# Editing an antibody Fv against a CheW-like domain

The target was a CheW-like domain-containing protein from the bacterium *Acinetobacter wuhouensis*. Domains of this family are best known from bacterial chemotaxis, where they help couple receptors to a signaling kinase.

Target sequence: MLVKDNFLGIIDQNDLCIQFMVNHDHSILVDIPIPELDGSYTKNTTLIGALQIVYELDAMIQIEDIDNLQFEKW

The binder was an antibody Fv, with a heavy chain (HC) and a light chain (LC), each numbered sequentially from its first residue.

Starting design: VH: QVQLKESGPGLVAPSQSLSITCTVSGFSLTSYTVNWIRQPPGKGLEWLGMIYGRGRTVYNSALKSRLSITKDNSKSQVFLKMNSLQTDDTARYYCARTNSPSPDDPYTVYWGQGTLVTVSA VL: DIQMTQTTSSLSASLGDRVTISCRASHDVVFLLNWYQQKPDGTLKLLIYYIDELKSGVPSRFSGSGSGTDYSLTISNLEQEDVATYFCQQFRGTPYTFGGGTKLEIK

Modelled complex:
């Protein structure tokens, strides 16, 4: 459930995690941490866009299935 | 303005390969997904496959063994190749852009005009 | 694969009528459903996305509804320019299948 100042995390069977966090402006931050690279793939979306990502990623999280992710070094 | 335009061979003989190019403008292929769809004359629409902005492809499993979707981001072109054509591959072929929405880029779909491909001896 | 069914392949109505075009999915498509208009020249455009969201620039006489497996496109106050074939499409799971289409004619 995504609520202001809350987040949702999903972990696949390869321990890849996708997180959804509510920004101040009520947009949703999508965040996929890659600790081996000291960074994350991120983008901003809307609530309905985040739900689209969740339902389109049926089995395994694949970064290449989510257009417009940017890599952000920590 | 977002535009997509298909160009193909028009007429192709059976057993040959089809190559169609979708040329896009008004957006970067690195940020959007392009789908291929076909429509045989007088029939409905069949989704063929897609290529994501980062280059991963997904194909309709019924046609996967004969399809290849590739792109050249620098030329703003997406390519559909289909092998072993038969007469029932006669159709209008379309490319269409879909997106993963963001606050300044809501969900939408843009279609090309389509190009007719006739497979005939 | 998710099958999309439009049982009415052809529909005839008068100017000013209210028409409803049905679409049934073999599986719940949640909200991942589009409606398209195909003009007689083959041109396709998005009318409605996410079941009921009207694409910018589409007349408000178009509306969408439904949930689960049963969906509808409604055109109120039918106009001559609405002569077209209408397709639903799910995009919950690949292949992103279309309904068979409903051709609308004005009598």
């Amino acid at each position: 459930m995504l609520v202001k100042d809350n987040f949702l995390g999903i972990i696949d069977q390869n321990d890849l995690c996708i997180q959804f966090m509510v920004n101040h402006d009520h947009s949703i931050l999508v965040d996929i941490p890659i600790p081996e690279l000291d960074g994350s793939y991120t983008k901003n979306t809307t609530l309905i866009g985040a739900l689209q990502i969740v339902y389109e990623l049926d089995a395994m999280i694949q970064i290449e299935d989510i257009d417009n992710l940017q890599f952000e070094k920590w | 303005q977002v535009q997509l335009k298909e160009s193909g061979p028009g007429l192709v003989a059976p057993s040959q390969s089809l190559s169609i190019t979708c040329t896009v403008s008004g957006f970067s292929l690195t940020s959007y997904t392009v789908n291929w769809i076909r429509q045989p004359p007088g029939k409905g629409l069949e989704w063929l496959g897609m290529i994501y902005g980062r280059g991963r492809t997904v194909y309709n499993s019924a046609l996967k063994s004969r399809l290849s979707i590739t792109k050249d981001n620098s030329k703003s072109q997406v390519f559909l190749k289909m092998n072993s054509l038969q007469t029932d591959d006669t159709a209008r072929y379309y490319c269409a852009r879909t997106n993963s929405p963001s606050p300044d880029d809501p969900y939408t779909v843009y279609w090309g005009q389509g190009t007719l491909v006739t497979v005939s001896a | 694969d998710i099958q999309m069914t439009q049982t009415t392949s052809s529909l005839s109505a008068s100017l000013g009528d209210r028409v409803t075009i049905s679409c049934r999915a073999s599986h719940d498509v949640v909200f991942l459903l589009n409606w398209y208009q195909q003009k007689p020249d083959g041109t396709l455009k998005l009318l409605i996305y996410y079941i009921d969201e009207l694409k910018s620039g589409v007349p408000s006489r178009f509306s969408g509804s439904g949930s689960g497996t049963d969906y509808s496109l409604t055109i109120s106050n039918l106009e001559q320019e609405d002569v077209a074939t209408y397709f639903c499409q799910q995009f919950r799971g690949t292949p992103y299948t279309f309904g068979g289409g409903t051709k609308l004619e004005i009598k």

The site combined a helix running from I48 to E56, a strand segment at K43 to T45, and an acidic stretch around E64, D65 and D67, next to N68. In the starting pose, LC lay mostly against the helix, while HC covered the strand and the acidic stretch.

Every structure and every verdict on binding below was computed; nothing was measured at the bench. Each round was compared with the reference, meaning the best design up to that point.

## 1. HC P103V + LC F31S

The first edits touched both chains. HC P103, in CDR-H3, packed against target N44 and T45. LC F31, in CDR-L1, lay against target I48, L51, Q52 and Y55.

The pair was predicted to impair binding severely, so the starting design remained the reference. No trustworthy placement emerged for either new residue. Serine is small and polar, which probably suited that greasy helix patch poorly, but the two edits were never separated.

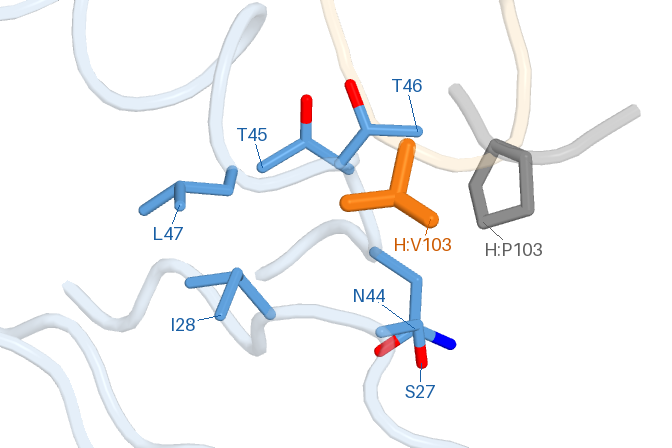
HC P103V laid onto the earlier design's pose, near target N44, T45 and T46, with the old side chain gray, the new one orange and the target's residues blue. Throughout, dashed lines are the polar contacts of just the one model drawn; the text goes by what most predictions agree on, which may be fewer bonds.

## 2. LC V30Y

LC V30, also in CDR-L1, packed against target Y55. The edit put a much larger aromatic side chain there.

It ranked far lower than the reference, which stayed in place. The model could not place the tyrosine with confidence. Bulk was the likely problem.

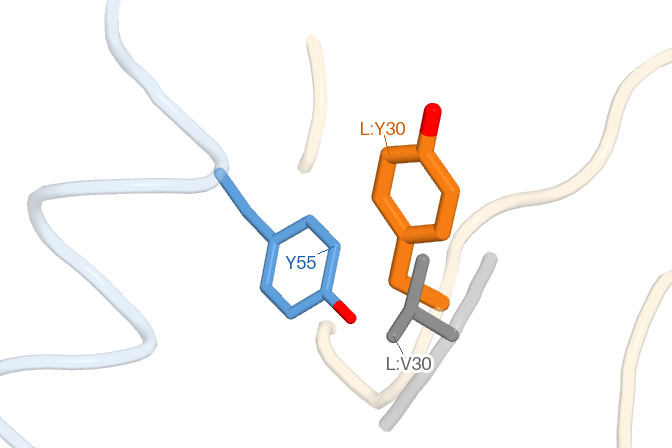
LC V30Y beside target Y55.

## 3. HC S100F

HC S100, in CDR-H3, hydrogen-bonded to target K43 through both its backbone and its side chain. The edit replaced this small polar residue with a large aromatic one.

In silico, the variant underperformed the reference by a wide margin and was dropped. Its pose was not reliable. Phenylalanine cannot hydrogen-bond through its side chain, which may have cost it the link to K43.

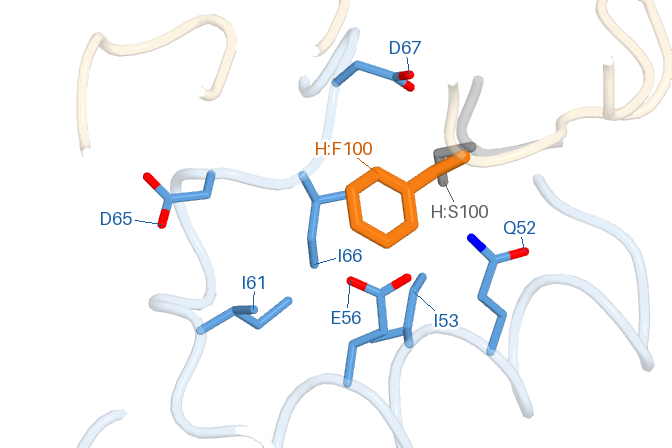
HC S100F among target residues Q52, I53, E56 and D65.

## 4. LC V30A

This round returned to LC V30 and its packing on target Y55, now trimming the side chain to a single methyl group.

The edit was computed to be favorable, and V30A became part of the reference. A30 still packed on Y55. Together with round 2, this suggests that a small side chain suited the spot.

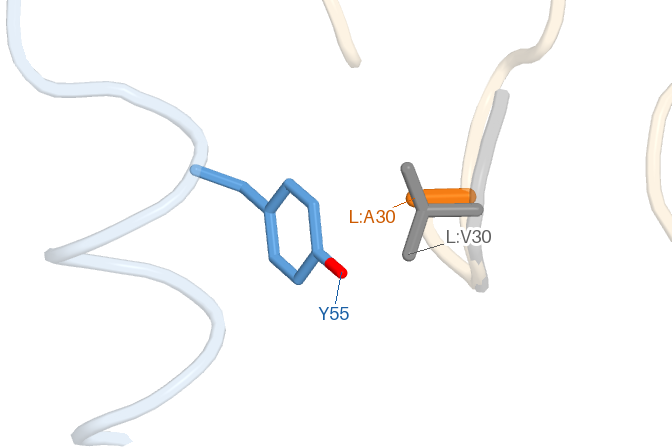
LC V30A beside target Y55.

## 5. HC S31N + HC Y52F

HC S31, in CDR-H1, hydrogen-bonded to target N68. HC Y52, in CDR-H2, packed on target E64 and D65. The first edit lengthened a polar side chain; the second removed only a hydroxyl.

The pair was predicted to weaken binding greatly, and the reference held. Neither new residue had a dependable position, and the contacts did not show which edit was responsible.

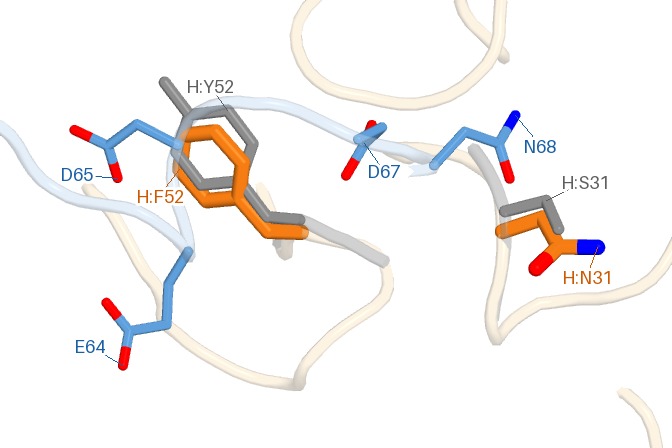
HC Y52F and HC S31N laid onto the earlier design's pose, near target E64, D65, D67 and N68.

## 6. LC Y50T

LC Y50, in CDR-L2, packed on target I48 and hydrogen-bonded to target Q52. Threonine kept a hydroxyl but gave up the ring.

The variant ranked far below the reference and was not carried forward. The modelled interface was no longer reliable. Losing the aromatic surface beside I48 was the probable cost.

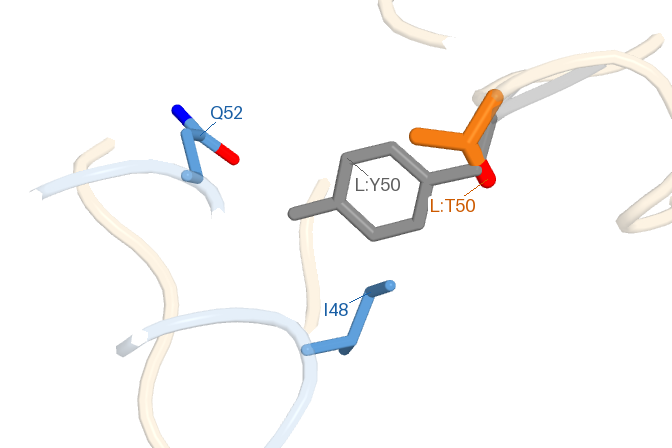
LC Y50T laid onto the earlier design's pose, near target I48 and Q52.

## 7. HC T33R + HC Y52A

HC T33, in CDR-H1, hydrogen-bonded to target D67 through both backbone and side chain. HC Y52 again packed on target E64 and D65. One edit made a small residue large and charged; the other made a large residue small.

The combination was computed to be strongly unfavorable, leaving the reference unchanged. No credible pose came back. The swap in sizes may have spoiled the fit, though neither edit can be blamed alone.

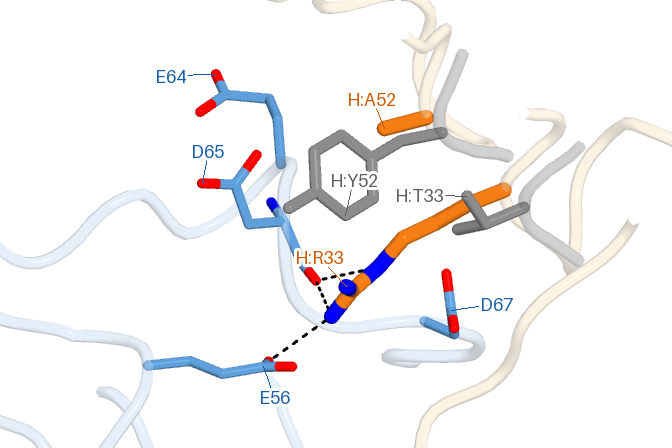
HC T33R and HC Y52A near target E56, E64, D65 and D67.

## 8. HC S31N + HC R54S

HC S31 still hydrogen-bonded to target N68. HC R54, in CDR-H2, packed on target E64 and hydrogen-bonded to the backbone of L69. Here S31N came back with a different partner.

The pair outperformed the reference in silico, and both edits were kept. N31 hydrogen-bonded to N68 through backbone and side chain and packed on it as well; S54 packed on E64 and hydrogen-bonded to its backbone. Asparagine's longer polar side chain probably suited N68, but the gain belonged to the pair. It came despite the loss of Y52's packing on E64 and S100's backbone bond to K43.

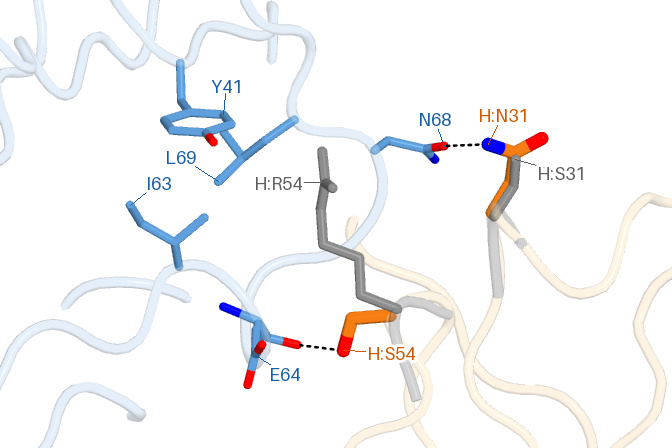
HC R54S and HC S31N near target E64, N68 and L69.

## 9. HC Y52H + LC R92W

In the updated reference, HC Y52 packed on target D65. LC R92, in CDR-L3, packed on target Y55 and hydrogen-bonded to its backbone.

This pair ranked lower, and the reference stood. H52 kept its packing on D65 and added a hydrogen bond, yet W92 made only marginal contact with Y55. That lost packing may have outweighed the gain.

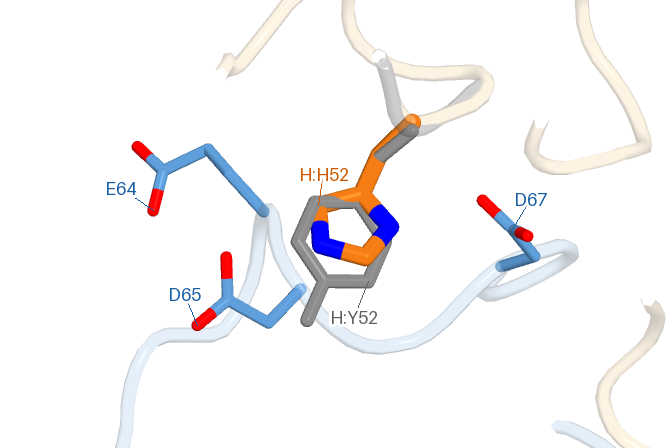
HC Y52H near target E64, D65 and D67.

## 10. HC S100H

HC S100 now held target K43 by its side-chain hydrogen bond. Histidine offered a larger, still polar replacement.

The edit was predicted to impair binding, so serine stayed. H100 actually gained contacts: a backbone hydrogen bond to K43, side-chain bonds to E56 and the backbone of D67, and packing on I66. Meanwhile, N31 lost its backbone bond to N68, and P103 its packing on T46. The larger side chain may have disturbed these neighbors.

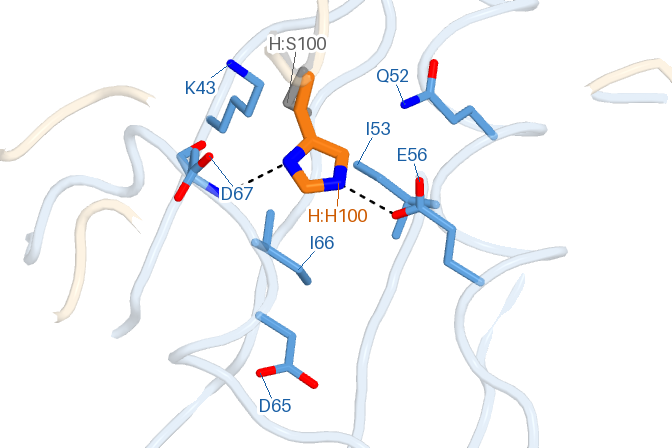
HC S100H near target K43, E56, I66 and D67.

## 11. HC S100G + LC Y50W

HC S100 again bonded to target K43, and LC Y50 packed on target I48 and Q52 while hydrogen-bonding to Q52. Glycine removed one side chain; tryptophan enlarged the other.

Against the reference, the pair underperformed badly in silico and was discarded. Neither residue was placed convincingly. Glycine had no side chain left to bond with K43, but the share owed to each edit is unknown.

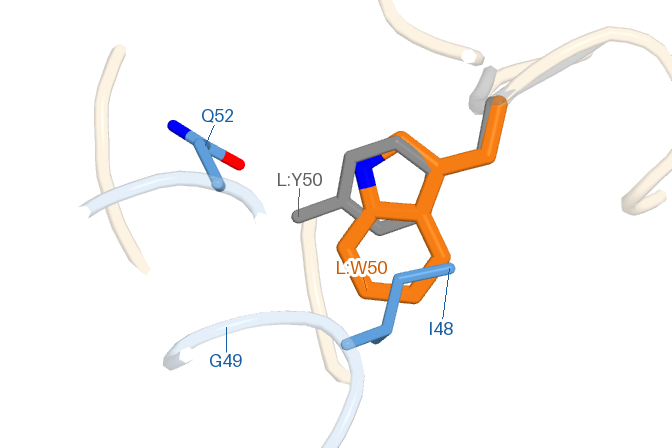
LC Y50W laid onto the earlier design's pose, near target I48, G49 and Q52.

## 12. HC N31E + HC N99S

HC N31 bonded to and packed on target N68. HC N99, in CDR-H3, made only slight contact with target Q52.

The pair was predicted to weaken binding sharply, and the reference remained. E31 kept its packing on N68 but lost both hydrogen bonds, while S99 touched Q52 as lightly as before. A negative charge near D67 was probably unwelcome. P103 and LC F91 also lost packing, on T46 and Q52 respectively.

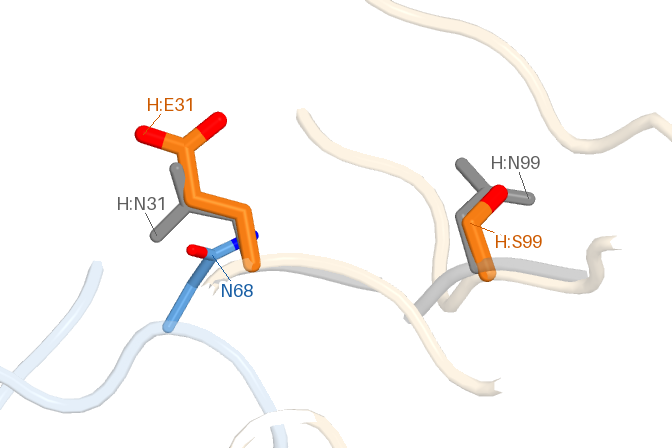
HC N31E and HC N99S near target N68.

## 13. HC S100K

Once more the edit fell on HC S100 and its hydrogen bond to target K43, this time introducing a long, positively charged side chain.

It was computed to be highly unfavorable, and serine was retained. K100 formed a salt bridge with E56, packed on I53 and bonded to the backbone of D65. Its bond to K43 was gone, and two positive charges near each other may have repelled.

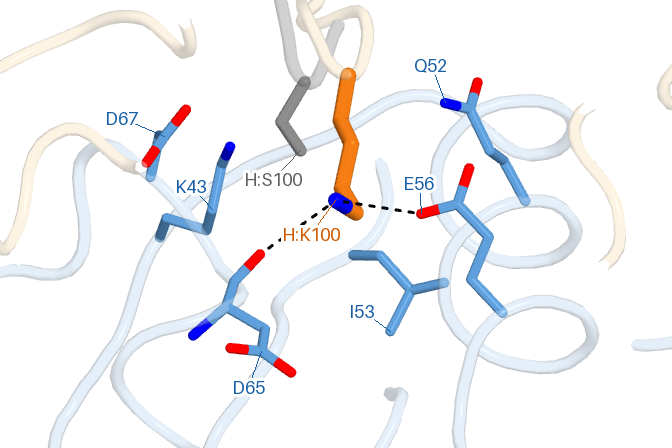
HC S100K near target K43, I53, E56 and D65.

## 14. HC N31D + HC G53S

HC N31 kept its bonds and packing on target N68. HC G53, in CDR-H2, gave a backbone hydrogen bond to target D67.

The two edits together ranked far lower, so neither was adopted. S53 preserved the backbone bond and added a side-chain bond and packing on D67, but D31 only grazed D67 and N68. As with glutamate in round 12, negative charge beside D67 was a plausible cause.

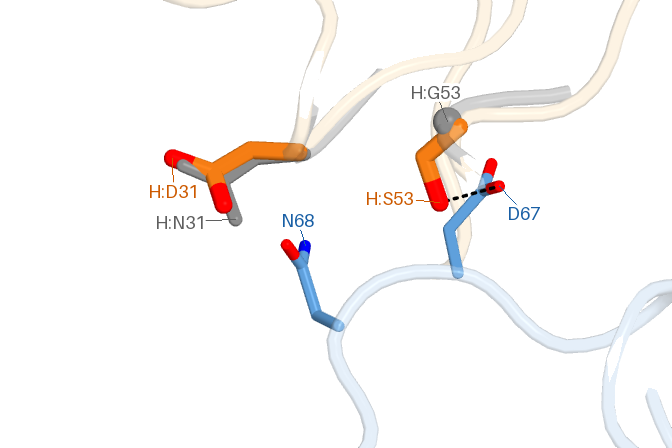
HC N31D and HC G53S near target D67 and N68.

## 15. HC S102T

HC S102, in CDR-H3, lightly touched target N44, T45 and T46. Threonine added one methyl group.

This modest edit was predicted to impair binding strongly, and the reference was unchanged. T102 still made light contacts, now reaching K43 and N68 too. P103 lost packing on T46, as did LC Y50 on Q52. The contacts do not adequately explain so large a drop.

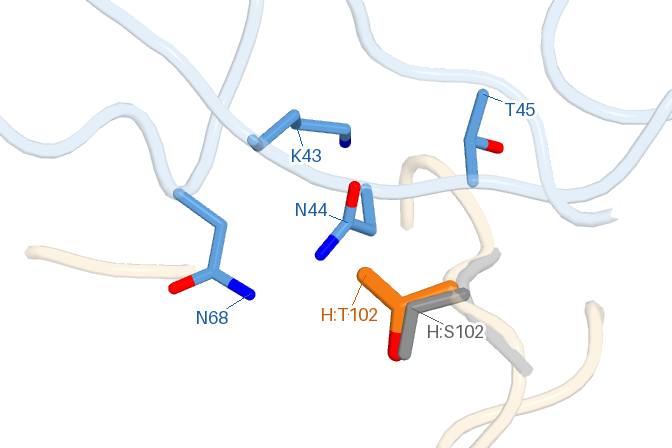
HC S102T near target K43, N44, T45 and N68.

## 16. HC S102Q + LC R92K

HC S102 had the same light contacts with target N44, T45 and T46. LC R92 packed on target Y55 and bonded to its backbone.

The pair was predicted to improve binding, and both edits entered the reference. Q102 packed on N68, and K92 kept its packing on Y55 without the hydrogen bond. Glutamine's longer polar side chain may have helped, though its share is unresolved. N31, P103 and LC Y50 each lost some packing.

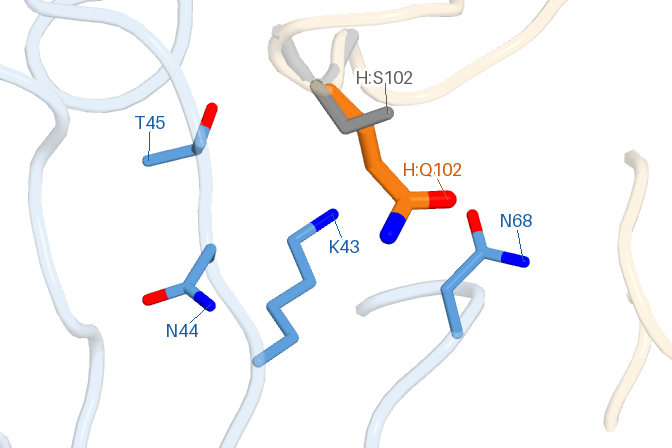
HC S102Q near target K43, N44, T45 and N68.

## 17. HC Y52T + HC G53F

HC Y52 packed on target D65, and HC G53 gave its backbone hydrogen bond to target D67. The edits shrank the first side chain and placed a large aromatic one at the second.

The result fell far below the reference in the computed ranking, and neither edit was kept. No reliable pose was found. Phenylalanine's bulk in place of glycine was a likely difficulty, but the pair left the cause open.

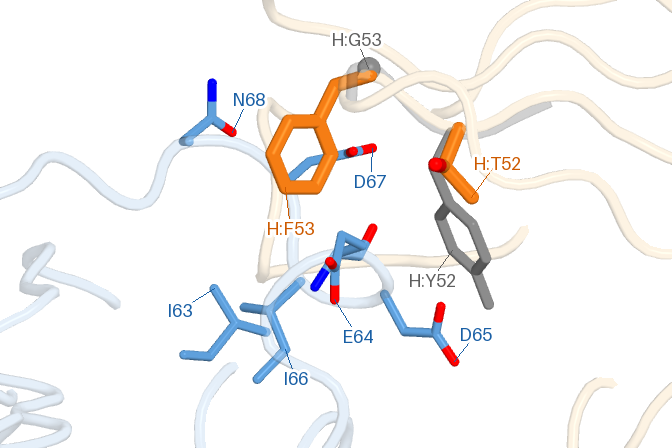
HC Y52T and HC G53F laid onto the earlier design's pose, near target E64, D65 and D67.

## The design that remained

The best design was the one from round 16. It carried HC S31N, R54S and S102Q with LC V30A and R92K, and it ranked far above the start in silico.

Final design: VH: QVQLKESGPGLVAPSQSLSITCTVSGFSLTNYTVNWIRQPPGKGLEWLGMIYGSGRTVYNSALKSRLSITKDNSKSQVFLKMNSLQTDDTARYYCARTNSPQPDDPYTVYWGQGTLVTVSA VL: DIQMTQTTSSLSASLGDRVTISCRASHDVAFLLNWYQQKPDGTLKLLIYYIDELKSGVPSRFSGSGSGTDYSLTISNLEQEDVATYFCQQFKGTPYTFGGGTKLEIK

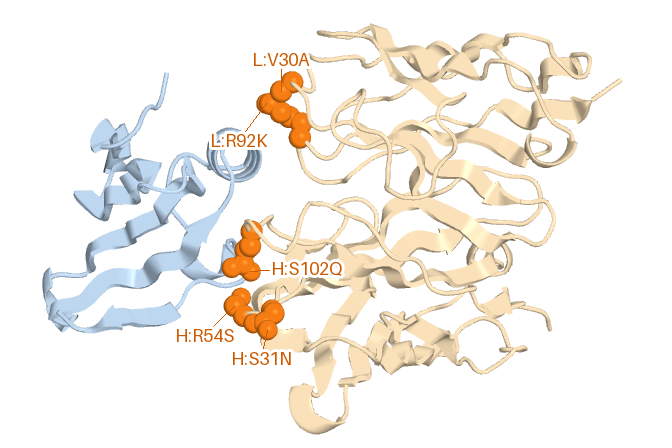
The whole final complex, with the target pale blue, the binder pale orange and the side chains that differ from the start as orange spheres.

## What this target wants from a binder

Against the helix, the predictions favored LC aromatics with a small neighbor. Y50 used both ring and hydroxyl; threonine alone failed there, and tryptophan failed in a pair. F31 covered I48, L51, Q52 and Y55, though its only test was also paired. Position 30 favored alanine over valine and disfavored tyrosine. At position 92, lysine kept its packing on Y55 in a winning pair, whereas tryptophan nearly lost it in a losing one.

Near K43, HC S100 was best left alone: phenylalanine, histidine and lysine each lost on their own, and glycine lost in a pair. New contacts did not rescue histidine or lysine.

Along the acidic stretch, the predictions favored neutral, polar asparagine at HC 31 in one pairing, while both acidic replacements lost in theirs. HC R56 kept a salt bridge to D65 and was never edited. T33 and G53 held D67, and Y52 packed on D65; every replacement at these three positions lost, but always in company. Serine at HC 54 and glutamine at HC 102 came in with winning pairs, so their separate worth remains open.

The predictions therefore advise keeping aromatic surface on the helix, small side chains at LC 30 and HC 100, and negative charge away from D67. They also warn against judging an edit by its number of contacts.